A nanobody against a KOW domain-containing protein from Monoglobus

The surface this nanobody covers is a largely helical patch of the target, where acidic side chains lie among hydrophobic ones. The target is a KOW domain-containing protein from Monoglobus, and the sequence may represent just one domain of it. Every structure and every effect on binding described here is calculated, and none is measured.

Target sequence: MTDLIESKLTVGDIVKSTAGRGSGRIYLVVKSLENGYVYISDGKTRKINNAKLKKNKHLVKLGNINDLDFLDAPGGTADAEIRKILKEV

Starting nanobody: QVQLVESGGGLVQAGGSLRLSCAASGFTISDASAWWYRQAPGKEREWVAAISSSGGSTWYADSVKGRFTISRDNAKNTVYLQMNSLKPEDTAVYYCNVKERLGGEIVSYYWGQGTQVTVSA

The two are predicted to dock like this:
């Protein structure tokens, strides 16, 4: 069996959790790690300053955004933008 | 070599308007997001406004939303902050900042020296 190099989750990906307490909830990837983990935020229950650590395999990519500059704004502004983005999903 | 120079500050009456400029040299602003911050005496620096590298998105602090407009002119390598309906609470030194992002990471950032805005009652 040959495994293909799979698409990594990257910052800006919109994901749905498939495992754990947050199963079924929609998040934005706000940080990508080398080890198959990401940090995810919804801007409300998991604000950007307290993002949730998740394994890539427990997430399904639904889409992505390219304009990431808002992530550098203060947390309240970044959280509000995350909520706006995820409302459109 | 990279230089950001703010201008357009000054003394203005409450209700008035000012337009700040941030002219860049040694750096191409079309590659970066642009940010305005301000710092009043005795206070921490606070974020005011930002415009995306593409120019397609803008963001504002709640305290200035509806009154301030950030824009850019890539041909002039310049960022602007139009400030309308100014209040004494807007009195501060205003700083320009540019940030270049590659993928998910900021790889460069630069600050200007600041320009004073004073709003009299």
């Amino acid at each position: 069996m040959t495994d293909l190099i799979e698409s990594k989750l990257t910052v800006g990906d919109i994901v749905k959790s498939t495992a754990g307490r947050g199963s079924g909830r929609i998040y934005l990837v706000v940080k990508s790690l080398e080890n198959g983990y990401v940090y995810i935020s919804d801007g409300k229950t998991r604000k950007i300053n307290n993002a949730k650590l998740k394994k890539n395999k427990h997430l399904v990519k639904l889409g992505n955004i390219n304009d990431l500059d808002f992530l550098d704004a203060p947390g309240g502004t970044a959280d509000a933008e995350i909520r706006k983005i995820l409302k459109e999903v | 070599q990279v230089q950001l120079v703010e201008s357009g500050g000054g003394l203005v009456q409450a209700g008035g308007s000012l337009r700040l400029s941030c002219a860049a040299s040694g750096f191409t602003i079309s590659d970066a997001s642009a940010w305005w911050y301000r710092q009043a005496p005795g206070k921490e620096r606070e974020w005011v406004a930002a415009i995306s590298s593409s120019g397609g998105s803008t963001w504002y602090a709640d305290s200035v939303k509806g009154r301030f407009t950030i824009s850019r002119d890539n041909a002039k390598n310049t960022v602007y902050l139009q400030m309308n309906s100014l209040k004494p609470e807007d009195t501060a030194v205003y700083y320009c900042n540019v940030k270049e992002r590659l993928g998910g990471e900021i790889v460069s950032y630069y600050w200007g020296q600041g320009t004073q805005v004073t709003v009299s009652a």

Residues are numbered sequentially along each chain, not by an antibody scheme. In the starting model, the binder's S33 in CDR1 rests on target D69, and W35 lies against target D69, D72 and A73. Framework W47 covers target P74 and T77. In CDR2, S53, S57 and W59 form hydrogen bonds with target D69, D67 and E81, respectively. In CDR3, R101 and I106 meet target D72.

Mutations are always in the binder. Each mutant is built on and compared with the baseline, the best design up to that point.

True or false: R101→V/G103→Q, both in CDR3, makes the nanobody a weaker binder of the target.

Result: True, it is predicted to become weaker. R101 lies against target L68 and forms a salt bridge with target D72, while G103 has no lasting contact. The mutant cannot be placed on the target with confidence. Valine is short and uncharged, so the loss of the salt bridge is a likely cause, though the glutamine may also contribute. The baseline stays.

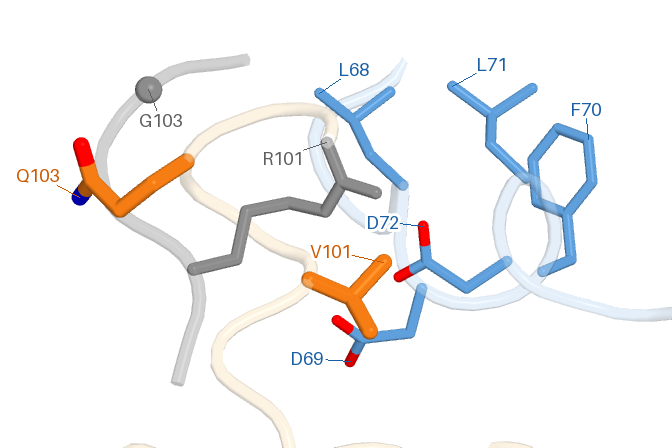
R101→V/G103→Q laid onto the baseline pose near target L68, D69, F70, L71 and D72, with old side chains gray, new ones orange and target residues blue. Only one of the repeated predictions is pictured each time, with dashes for its possible hydrogen bonds; the discussion ignores those that don't recur across predictions.

Does S33→G/S57→T, in CDR1 and CDR2, help or hurt?

Result: It hurts predicted binding. In the baseline, S33 touches target D69 and S57 hydrogen-bonds to target D67, but the mutant has no reliable pose. Glycine removes a side chain and threonine adds a methyl group beside the hydroxyl. Either could disturb the fit against these aspartates, and neither is kept.

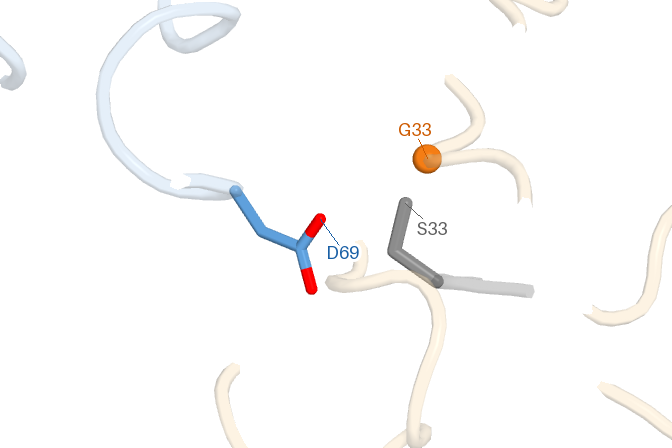
S33→G beside target D69.

Should S54→N/K99→S, in CDR2 and CDR3, be avoided?

Result: Yes, modelled binding drops. S54 only grazes target D67, and K99 only grazes target D72. With both replaced, the binder's placement becomes uncertain. Removing a positive charge near an acidic surface could matter, but such faint contacts do not settle the cause. The baseline is unchanged.

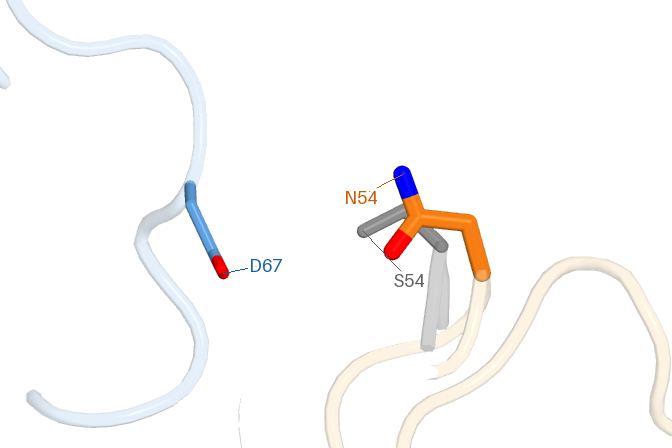
S54→N laid onto the baseline pose beside target D67.

True or false: S108→D in CDR3 weakens the binder's hold on the target.

Result: True, the computed binding is weaker. S108 has no steady contact to lose, yet the mutant finds no dependable pose. The contacts do not explain this, although extra negative charge may be unwelcome against an acidic patch. Serine stays.

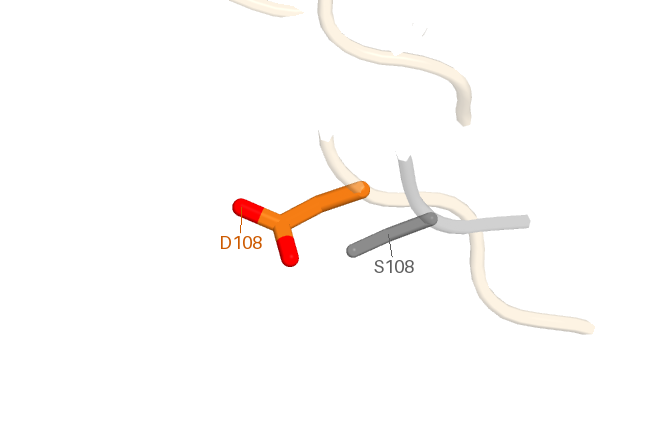
S108→D, with no target residue close enough to be drawn.

Does A32→Y/G104→N, in CDR1 and CDR3, help or hurt?

Result: It helps, according to the prediction. Binder position 32 makes no steady contact as either alanine or tyrosine. G104 merely brushes target V11, whereas N104 settles against target K31 and hydrogen-bonds to the backbone of target S32. A short amide is well suited to pairing with the exposed backbone of a strand. That may account for the gain, but an indirect effect of the tyrosine cannot be excluded. Both mutations enter the baseline.

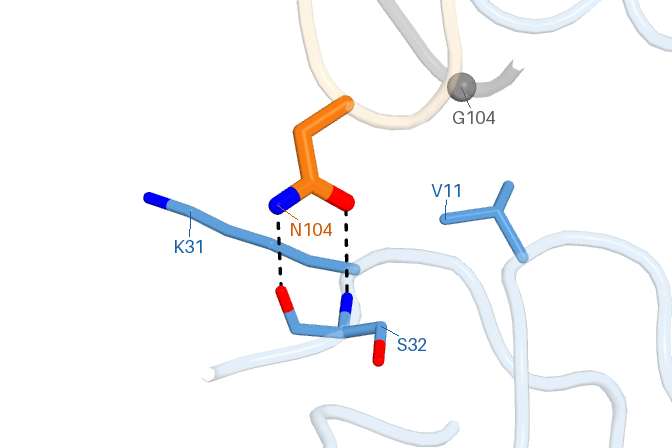
G104→N with target V11, K31 and S32.

Should S54→L in CDR2 be avoided?

Result: No, it boosts predicted binding. Serine hardly reaches target D67, but leucine packs against it. The neighboring binder residue S53 also gains a hydrogen bond to target D69, in addition to the one its backbone makes. The larger side chain probably fills space at the rim and steadies the loop, since even a charged target residue offers carbon atoms to pack on. L54 is carried forward.

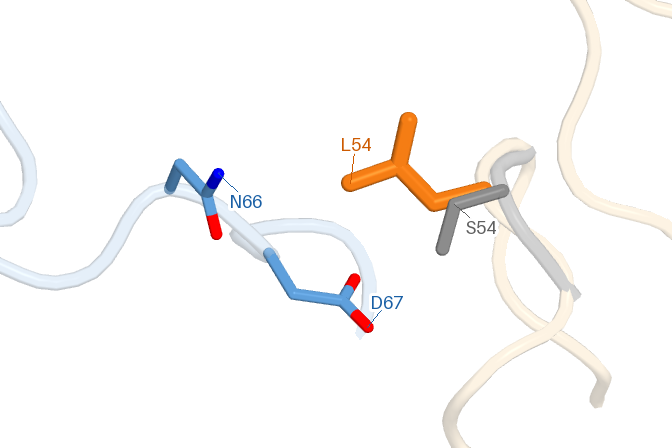
S54→L with target N66 and D67.

True or false: A34→G/G55→L, in CDR1 and CDR2, makes the nanobody a weaker binder.

Result: False, it is expected to become a stronger one. Binder position 34 has no steady contact before or after. G55 has none either, but L55 reaches target D67 and adds to the packing around it. This is a plausible source of the improvement, though the two mutations are not tested apart. The pair joins the baseline.

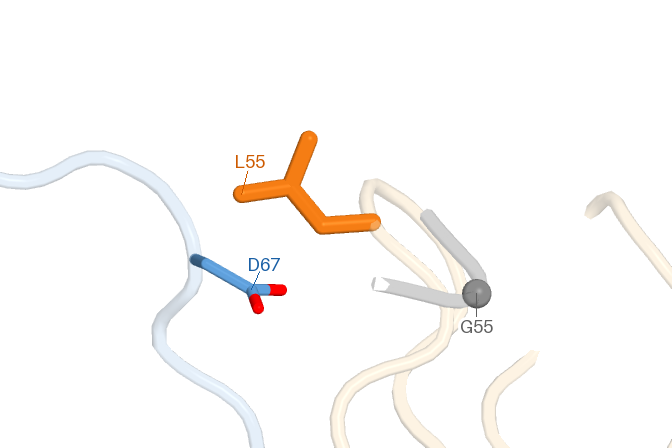
G55→L beside target D67.

Does N104→Q in CDR3 help or hurt?

Result: It hurts badly in the model. N104 lies against target K31 and S32 and bonds to the S32 backbone, while the glutamine mutant has no trustworthy pose. The amide group is the same, but it sits one methylene farther out. The contact therefore seems to depend on length as well as chemistry. Asparagine stays.

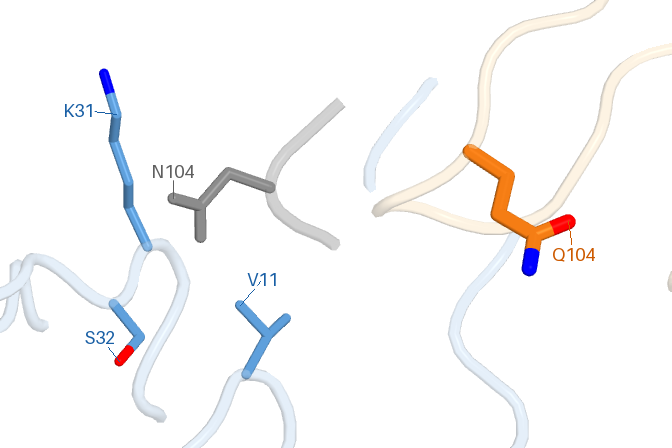
N104→Q laid onto the baseline pose near target V11, K31 and S32.

Should S57→T in CDR2, taken alone, be avoided?

Result: Yes, predicted binding falls sharply. S57 hydrogen-bonds to target D67, and with threonine the complex is no longer confidently modelled. The hydroxyl survives, so the added methyl probably crowds the site or turns the hydroxyl away. This mutation may also have harmed the earlier S33→G/S57→T mutant, which leaves the effect of that glycine unknown. S57 is retained.

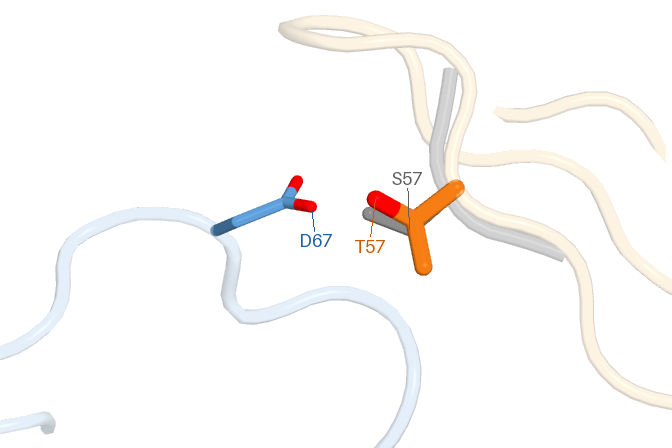
S57→T laid onto the baseline pose beside target D67.

True or false: R101→V in CDR3, by itself, weakens binding to the target.

Result: True, and the computed loss is large. In this baseline, R101 lies along target L68 and L71 and makes its salt bridge with target D72. Valine can supply neither the reach nor the charge, and no convincing pose emerges. The substitution is thus damaging here without G103→Q, and arginine remains.

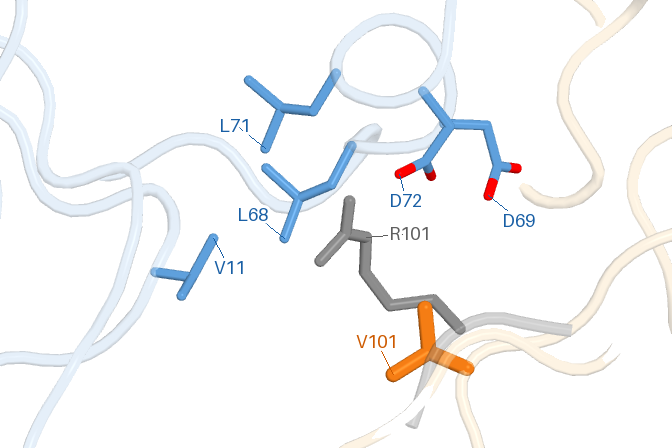
R101→V laid onto the baseline pose near target V11, L68, D69, L71 and D72.

Does W59→M in CDR2 help or hurt?

Result: It hurts predicted binding severely. W59 spreads over target D69, F70, T77 and E81 and hydrogen-bonds to E81. Methionine still touches F70, T77 and E81, but loses both the D69 contact and the hydrogen bond. Hydrophobicity alone appears insufficient where the indole provides a broad face and an NH donor together. Tryptophan is kept.

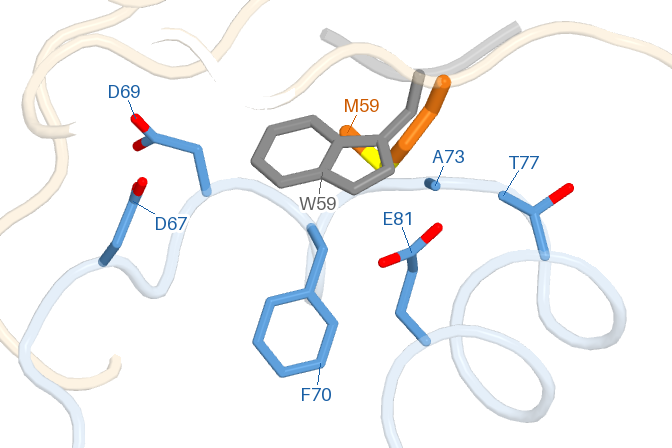
W59→M with target D67, D69, F70, A73, T77 and E81.

Should L55→F in CDR2 be avoided?

Result: Yes, modelled binding drops steeply. Leucine packs against target D67, and phenylalanine touches both D67 and N66, so the contacts alone do not explain the loss. A rigid aromatic ring may fit this polar rim less comfortably than a smaller aliphatic side chain. L55 stays in the baseline.

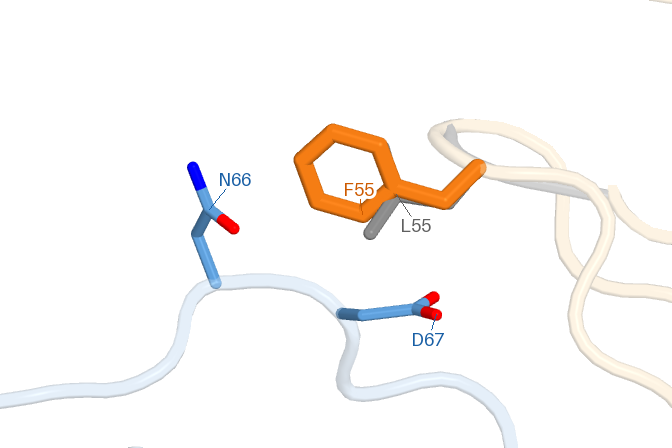
L55→F with target N66 and D67.

True or false: S33→R/I106→T, in CDR1 and CDR3, makes the nanobody a weaker binder.

Result: True, it is predicted to be much weaker. S33 rests on target D69 and I106 on target D72, and the mutant cannot be positioned reliably. Arginine complements the patch in charge but may be too bulky for a serine's place, while threonine offers less nonpolar surface than isoleucine. The blame cannot be divided, and both mutations are dropped.

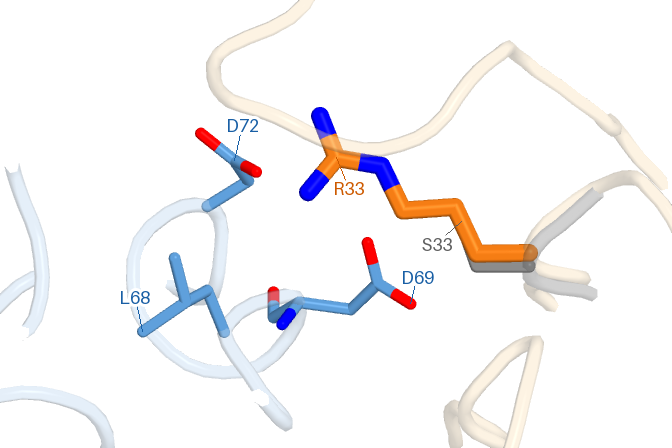
S33→R laid onto the baseline pose near target L68, D69 and D72.

Does R101→K in CDR3 help or hurt?

Result: It hurts, with a large fall in expected binding. Lysine preserves the positive charge, yet the pose in which R101 meets target L68, L71 and D72 gives way to an uncertain one. Since valine also fares poorly, the site seems to need arginine's length and its flat guanidinium group, which can donate several hydrogen bonds. R101 stays.

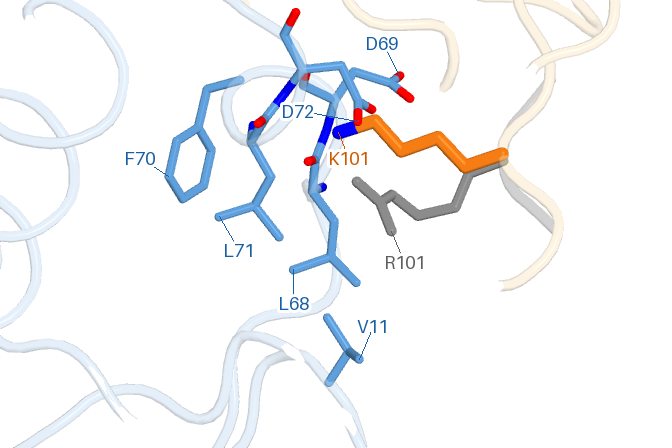
R101→K laid onto the baseline pose near target V11, L68, D69, F70, L71 and D72.

Should S52→A in CDR2 be avoided?

Result: Yes, computed binding is far weaker. S52 hydrogen-bonds to target D67 and touches target D69. Alanine cannot make that bond, and the binder shifts so that A52 lies against target D69 and D72. Binder S33 moves from target D69 to D72, and the S53 backbone gains a bond to D72. Binder W35 leaves target D72 and A73 for P74. The serine hydroxyl apparently holds the binder in register, and it is retained.

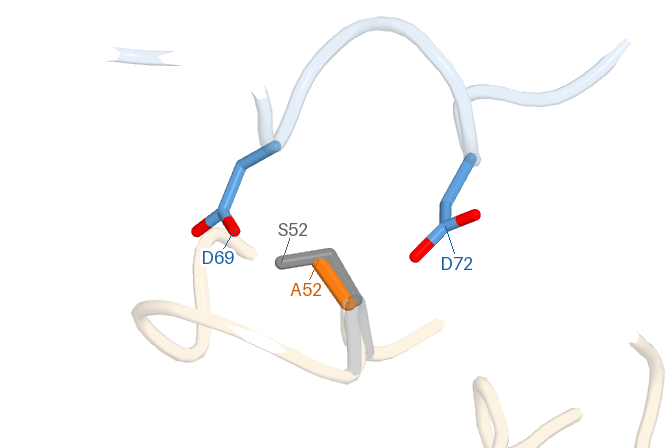
S52→A with target D69 and D72, the baseline binder laid onto the new pose.

True or false: D31→G in CDR1 makes the nanobody a weaker binder of the target.

Result: False, predicted binding grows stronger. Neither the aspartate nor the glycine has a steady contact with the target, so the contacts give no explanation. Removing negative charge may ease repulsion from the acidic patch, or glycine may let the loop relax. G31 is adopted.

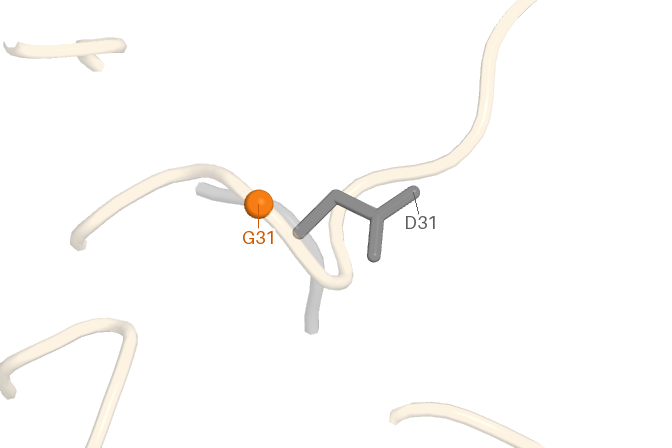
D31→G, with no target residue close enough to be drawn.

The best design overall carries D31→G/A32→Y/A34→G/S54→L/G55→L/G104→N. It is predicted to bind far better than the starting nanobody, and its interface is modelled with confidence. In that model, binder L54 rests on target N66, L55 on target D67 and K99 on target D72.

Final nanobody: QVQLVESGGGLVQAGGSLRLSCAASGFTISGYSGWWYRQAPGKEREWVAAISSLLGSTWYADSVKGRFTISRDNAKNTVYLQMNSLKPEDTAVYYCNVKERLGNEIVSYYWGQGTQVTVSA

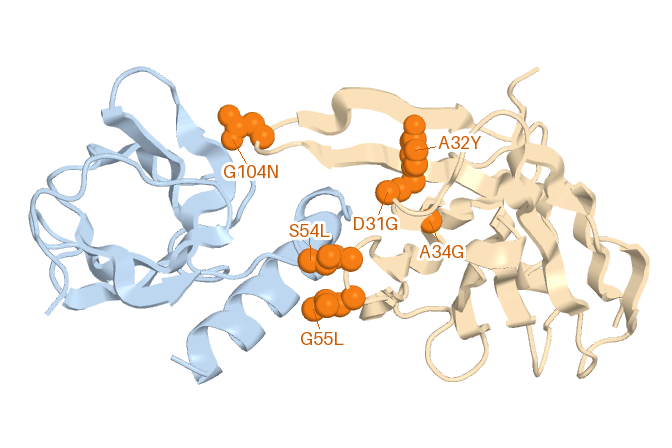
The whole final complex, with the target pale blue, the binder pale orange and the side chains that differ from the start shown as orange spheres.

For this target, the predictions favor a binder that meets the acidic residues with precisely sized hydrogen-bond donors. Binder positions 52 and 57 call for serine against target D67, while S53 bonds to target D69. Position 101 calls for arginine, lying along target L68 and L71 and pairing with D72. Position 59 calls for tryptophan, covering target F70 and T77 and bonding to E81. At the edges, the models favor leucine at 54 and 55 beside target N66 and D67, and asparagine at 104 against the backbone of target S32. Binder W35 and W47 pack on the target from start to finish but are never mutated, and S33 and I106 are changed only in pairs, so their individual needs remain open.

The predictions argue against aspartate at 31 or 108, phenylalanine at 55, and removal of the hydroxyl at 52 or the indole at 59. They also disfavor the seemingly conservative swaps S57→T, R101→K and N104→Q, which keep the chemical character of a side chain but alter its shape or reach.